The binder covers a mostly helical face of a plasmid stabilization protein from Dyadobacter. Two target helices and a neighbouring strand form this surface, where aromatic and aliphatic side chains lie among charged ones.

Target sequence: MALKIIWSPRALDNFQNVIAYLEESWDEQVIRTFVKRTEKIIKIVAEHPEIFRLVSKKRQIREAVITKHNLLIYKATDTHILLLAIFDTRQHPRRKRIF

The starting design is an 86-residue minibinder: DDEEEEEEERLIRRVFNKLGGVSLLQAYLIRKLVRRLRRRRHHHHHHHHHEEDEEERRRFRAILRRLARGEITPEEALEALEELLA

A model of the two together, with the target as the first chain:
Amino acid sequence: MALKIIWSPRALDNFQNVIAYLEESWDEQVIRTFVKRTEKIIKIVAEHPEIFRLVSKKRQIREAVITKHNLLIYKATDTHILLLAIFDTRQHPRRKRIF
Amino acid sequence: DDEEEEEEERLIRRVFNKLGGVSLLQAYLIRKLVRRLRRRRHHHHHHHHHEEDEEERRRFRAILRRLARGEITPEEALEALEELLA
């Protein structure tokens, strides 16, 4: 059974910023492809919340790759998936050390 | 003003929370249309009466509320927003 998805304000802002970046240099089809890929990853997370890599055992925070440049950061509870952020992978090499 | 923008952002988050795991593409398209309506208001501020802008804001907020309540489908919301933009 798939868990309900809740977007935090930060994750929504991150998503919109990726869209704004793509709008400057790319056509609508590229943007729609990114959106559909994000949707696919979110659906997998909702159905199998434990499938993706833990980045914090204490906080139960996980990461899923959307594209080579973007990671979805989320936390699963008993009833829902909280989307916490979408990170640029080139700016966070230290994530291995945080874990 | 700031209060109207805050209300509109809260409505958008409700739409994303309703749609964003199953129908993220539709949520994205709805957000895009709302942003275009906002830009149109800024462009027309010098040449339009405030009454027209206020009516347009009421109409798209009503569409978003009905969608968030489940009173209309995402397809119906998209059609209504596109008609408003035309």

Its first helix lies against target W7, L12 and F15, a loop passes target K43, and its second helix runs across target V35 toward E23 and E28. All structures and binding outcomes here come from computed models of the complex, not from measurements. Each design mutates the baseline, the best binder so far, and is compared with it.

## Design 1

V22→D, in the binder's loop, strengthens predicted binding. Valine's backbone hydrogen-bonds to target K43, whereas aspartate only grazes target K43 and E39. A negative charge near the lysine may help, though this model shows no firm pairing. This design becomes the baseline.

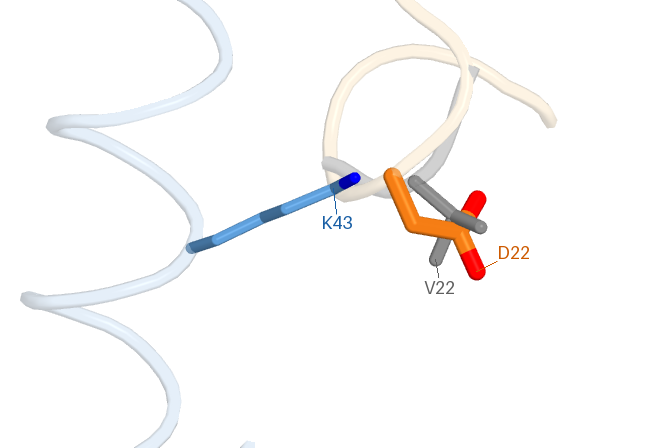
V22→D beside target K43, with the old side chain gray, the new one orange and target residues blue. These views use one predicted model apiece and draw its polar contacts as dashes; the text follows the consensus of the predictions, so the two can differ.

## Design 2

With R13→L in the first helix, predicted binding is essentially unchanged. Arginine rests on target L12, and leucine also reaches target W7 and P9. The broader nonpolar contact brings no clear benefit, so the baseline stays.

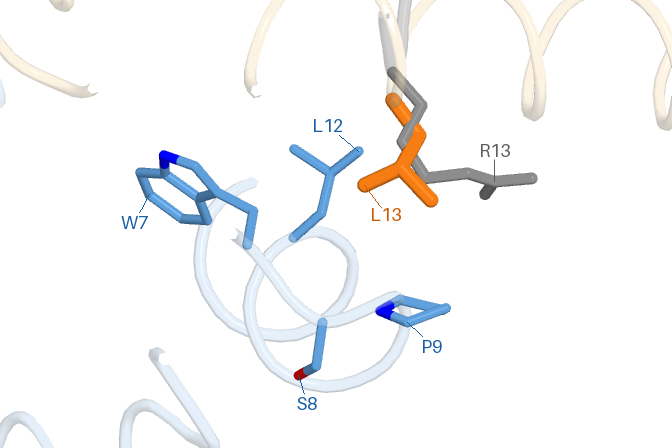
R13→L with target W7, P9 and L12.

## Design 3

N17→Y/S23→E/L29→I/R35→M makes predicted binding much weaker. Tyrosine lies against target W7 and L12 but loses asparagine's hydrogen bond to the W7 backbone. Methionine, being uncharged, gives up the salt bridge to target E23. Position 23 still skims target E39, and isoleucine settles against target R32. The lost polar bonds are plausible causes, but neither is tested alone.

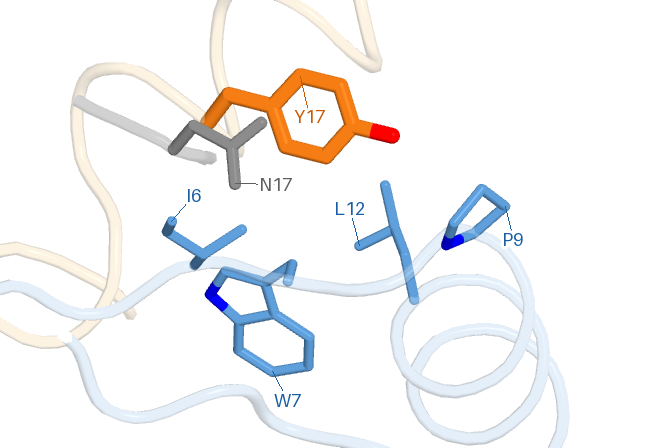
N17→Y with target I6, W7, P9 and L12.

## Design 4

For L24→D/L25→F/R31→M/R35→E, all in the second helix, predicted binding is far weaker. The model cannot place this binder reliably, so only the old contacts can guide us. Binder L24 sits among target W7, F15, V35, T38 and E39, a largely nonpolar site where burying aspartate is probably costly. Glutamate at 35 would also face target E23, replacing attraction with repulsion.

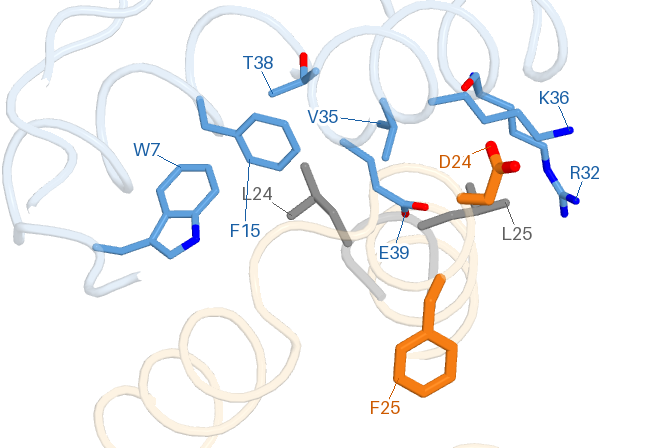
L24→D/L25→F laid onto the baseline's pose, near target W7, F15, V35 and E39.

## Design 5

H44→A leaves predicted binding about level. Neither side chain at this second-helix position keeps contact with the target, and the mutation is not retained.

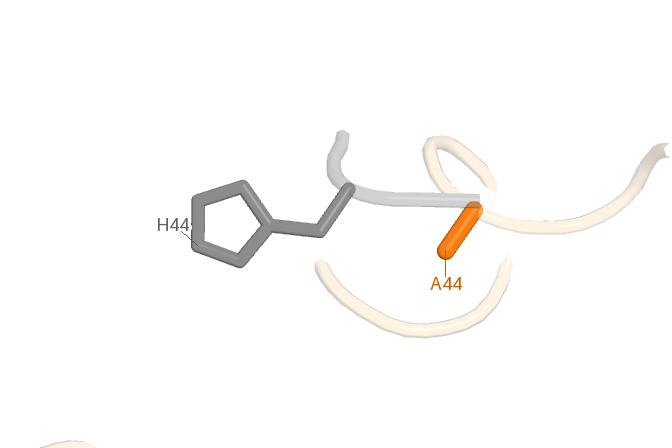
H44→A, with no target residue near enough to draw.

## Design 6

Predicted binding is much weaker with F16→R/L25→F/L29→E, and no dependable pose emerges. In the baseline, binder F16 covers target L12 and F15, L25 lies on target R32, V35 and K36, and L29 is peripheral. Putting a charge on the nonpolar patch beneath F16 is a likely problem, though the other mutations may contribute.

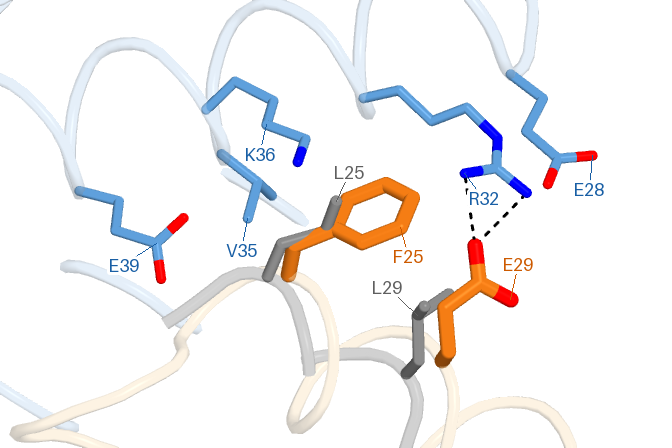
L25→F/L29→E near target E28, R32, V35 and K36.

## Design 7

D1→S/R13→L/G21→A gives stronger predicted binding. Position 1 stays off the target, and leucine again spans target W7, P9 and L12. In the loop, alanine's methyl group rests on target K43, which glycine hardly reaches. Since R13→L alone makes little difference, the gain may involve this added packing or a stiffer loop. All three mutations enter the baseline.

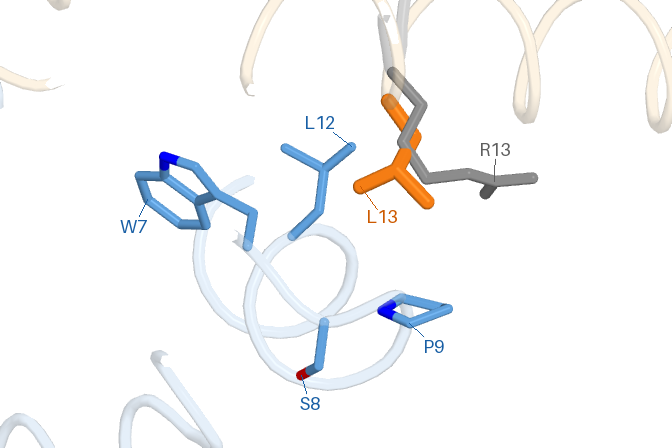
R13→L with target W7, S8, P9 and L12.

## Design 8

I12→L, in the first helix, weakens predicted binding. Both isomers only brush target L12, and the contacts do not explain the decline. The baseline keeps isoleucine.

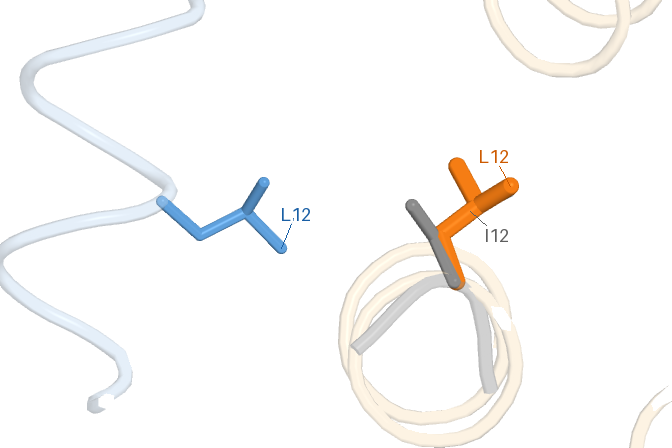
I12→L beside target L12.

## Design 9

Under A21→G/L25→Q/K32→R, predicted binding is weaker. Glycine gives up the packing on target K43. Glutamine still touches target V35, but leucine's contact with target R32 and its backbone hydrogen bond to target E39 are gone. The new arginine preserves the salt bridge to target E28 while approaching the like charge of target R32. Any of these could contribute.

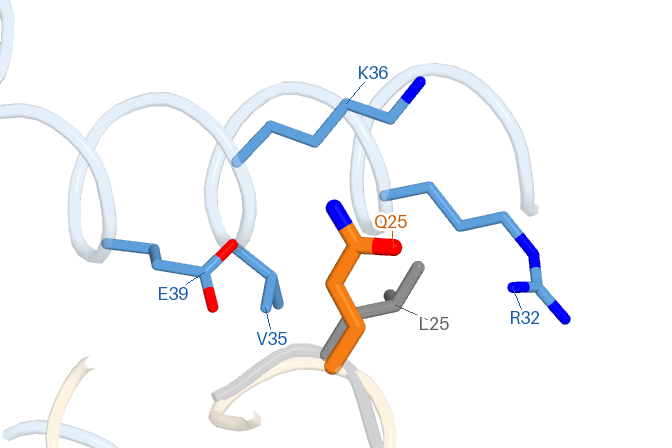
L25→Q with target R32, V35, K36 and E39.

## Design 10

F16→D alone makes predicted binding far weaker, leaving no trustworthy pose. Phenylalanine nestles against target W7, L12 and F15. Aspartate is too short to fill that space and costly to strip of water, so this hydrophobic contact appears to be an anchor.

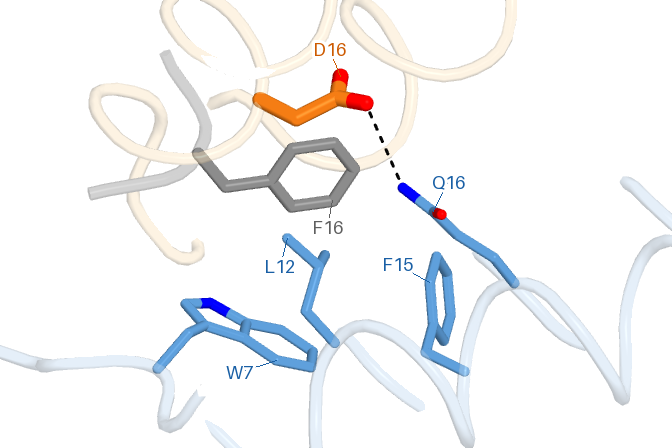
F16→D with target W7, L12, F15 and Q16.

## Design 11

D22→N/L24→W/L25→V/Y28→H yields much weaker predicted binding. The binder shifts, and tryptophan lies on target R32, outside the site leucine fills. The other three new residues have no lasting target contact, and the baseline's salt bridge from D22 to target K43 disappears. Tryptophan may be too bulky for the site, but it cannot be singled out.

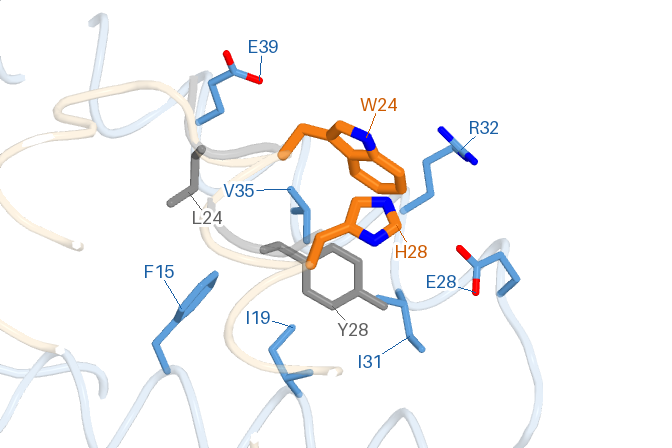
L24→W/Y28→H near target F15, I19, R32 and V35.

## Design 12

With L13→P/N17→I/L24→T, predicted binding is far weaker and the pose is uncertain. Proline can distort the first helix, and isoleucine's side chain cannot replace asparagine's hydrogen bond to the target W7 backbone. Threonine offers less nonpolar surface than leucine to target F15 and V35. Their separate effects are unknown.

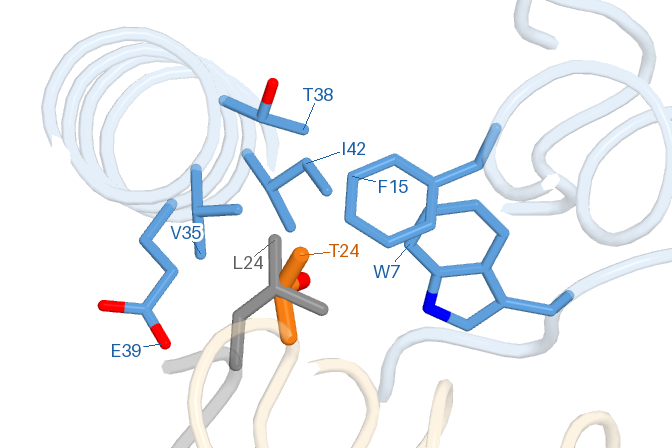
L24→T with target W7, F15, V35 and T38.

## Design 13

K18→R/Y28→A/R31→V weakens predicted binding. Position 18 remains off the interface. Tyrosine touches target I19, I31 and V35 and hydrogen-bonds to target E28, whereas the small alanine meets only target F15 and V35. Valine keeps arginine's contact with target Q16 but not its hydrogen bond. Binder L24 and L25 also lose their backbone bonds to target E39, so the decline may reflect several lost polar contacts.

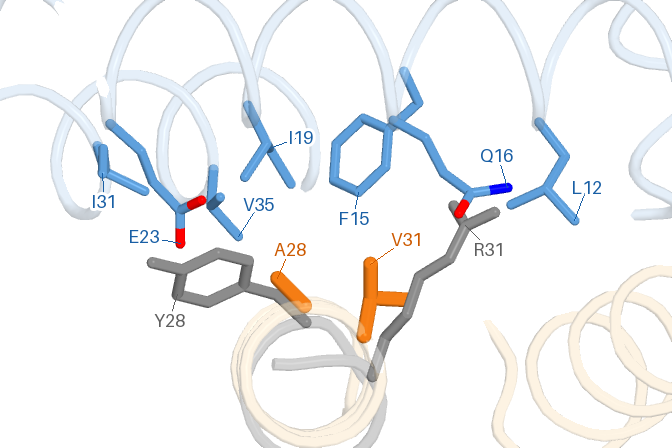
Y28→A/R31→V near target F15, Q16, I19 and V35.

## Design 14

Predicted binding is much weaker for L13→I/F16→Y/D22→E. Isoleucine holds target L12 but loses target W7 and P9. Tyrosine keeps phenylalanine's packing and adds a hydrogen bond to target Q16, while glutamate touches target K43 without aspartate's salt bridge. Each mutation looks conservative, yet together they may spoil a close fit.

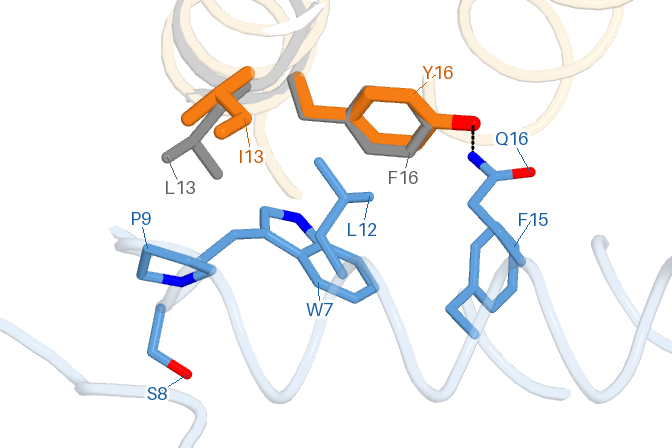
F16→Y/L13→I with target W7, P9, L12, F15 and Q16.

## Design 15

I12→L/Y28→A/R31→V/K32→R strengthens predicted binding. Leucine remains marginal, and alanine again meets target F15 and V35. Valine now packs against target I19 as well as Q16. Where lysine pairs only with target E28, arginine bridges both target E23 and E28 and lies across I19. Binder E9 also gains a hydrogen bond to target Q16.

Each of these mutations appears earlier in a design predicted to bind more weakly, so context seems to matter. Removing tyrosine's bulk may give arginine room to reach both glutamates. All four join the baseline.

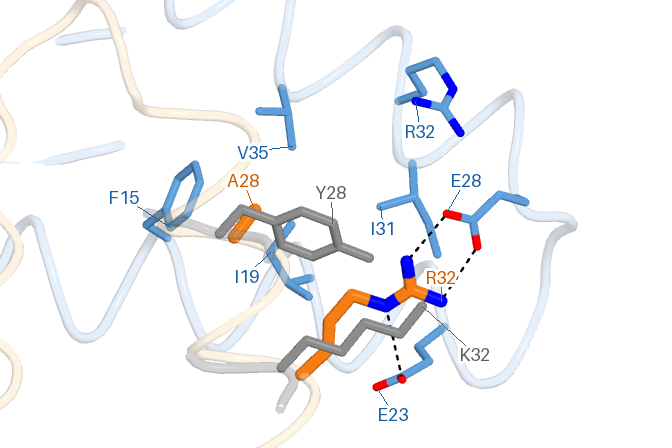
Y28→A/K32→R with target F15, I19, E23, E28 and V35.

## Design 16

E3→A/E9→R/Q26→E produces no clear change in predicted binding. Positions 3 and 26 lie off the interface. Arginine at 9 loses glutamate's hydrogen bond to target Q16 and merely brushes target L12. That bond seems dispensable, unless new contacts from the binder's loop to target W7 and K43 compensate. The baseline stands.

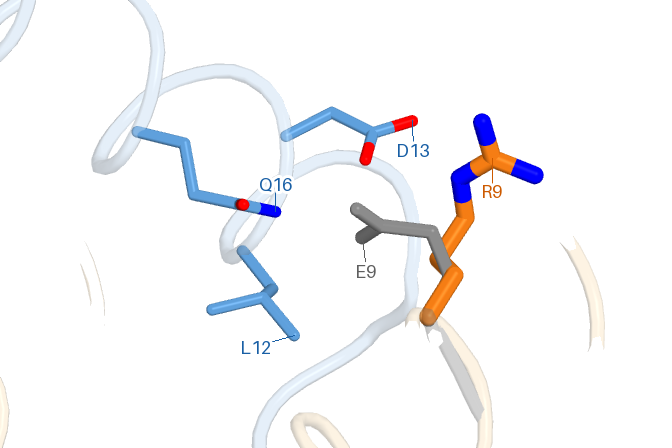
E9→R near target L12, D13 and Q16.

## Design 17

H44→A, on the current baseline, leaves predicted binding about the same. The position still makes no sustained contact with the target, and histidine is kept.

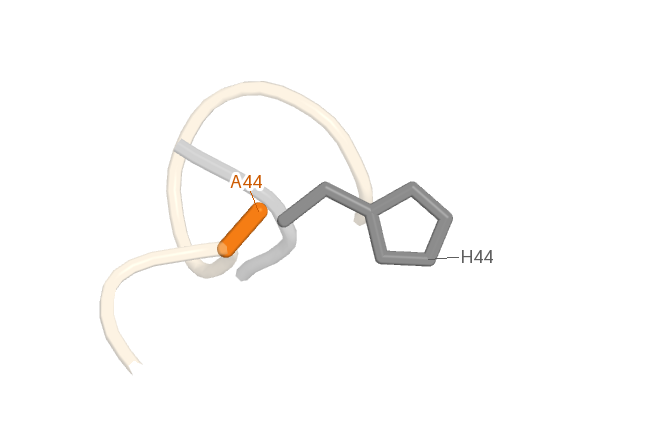
H44→A, with no target residue within drawing range.

## Design 18

L13→P makes predicted binding far weaker. Proline keeps target L12 but loses target W7 and P9, and the bonds from binder E9 to target Q16 and binder D22 to target K43 vanish. Arginine also touches only target L12 at little cost, so the likelier cause is helix disruption: proline has no backbone NH to donate. The mutation is dropped.

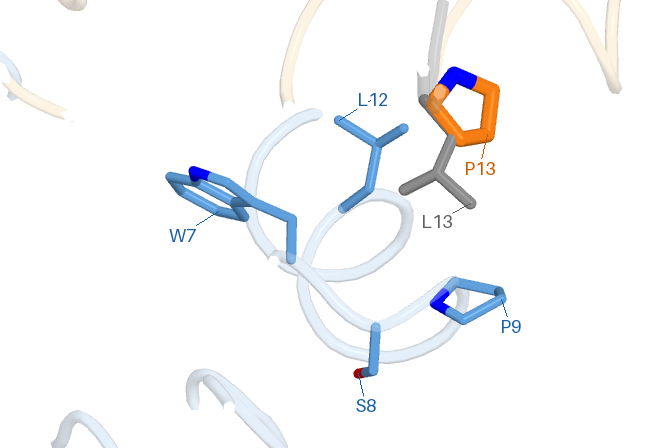
L13→P with target W7, P9 and L12.

## What the target wants

The best binder overall is design 15, carrying D1→S/I12→L/R13→L/G21→A/V22→D/Y28→A/R31→V/K32→R. Its interface is confidently modelled, and its predicted binding is far stronger than the starting design's.

Final sequence: SDEEEEEEERLLLRVFNKLGADSLLQAALIVRLVRRLRRRRHHHHHHHHHEEDEEERRRFRAILRRLARGEITPEEALEALEELLA

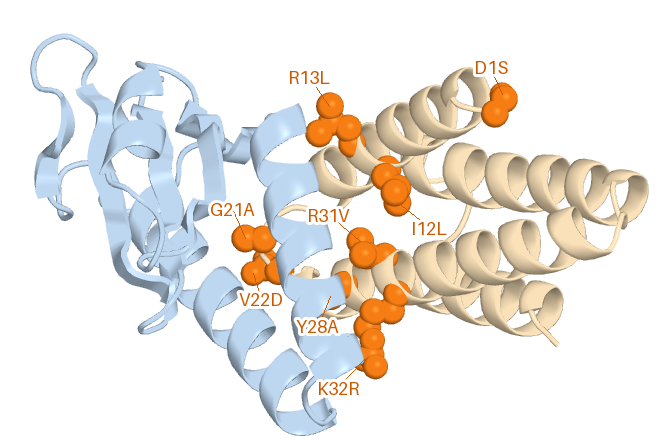
The whole final complex, with the target pale blue, the binder pale orange and side chains that differ from the start as orange spheres.

The predictions favor a hydrophobic centre, with binder F16 on target W7, L12 and F15, and binder L24 between target W7, F15 and V35. Position 16 has the most direct support, since position 24 changes only alongside others. Leucines at binder positions 13 and 25 extend this packing, and alanine appears to suit position 21.

Around that centre, the favored designs match the target's polar groups: binder N17 bonds to the target W7 backbone, D22 pairs with target K43, and arginines at 32 and 35 face the acidic patch of target E23 and E28. Small nonpolar residues at binder positions 28 and 31 are favored as a set with leucine at 12 and arginine at 32.

The models argue against charge at binder position 16 and proline at 13. More tentatively, they discourage polar or oversized residues at 24, losing the hydrogen bond from 17, and removing the positive charge at 35.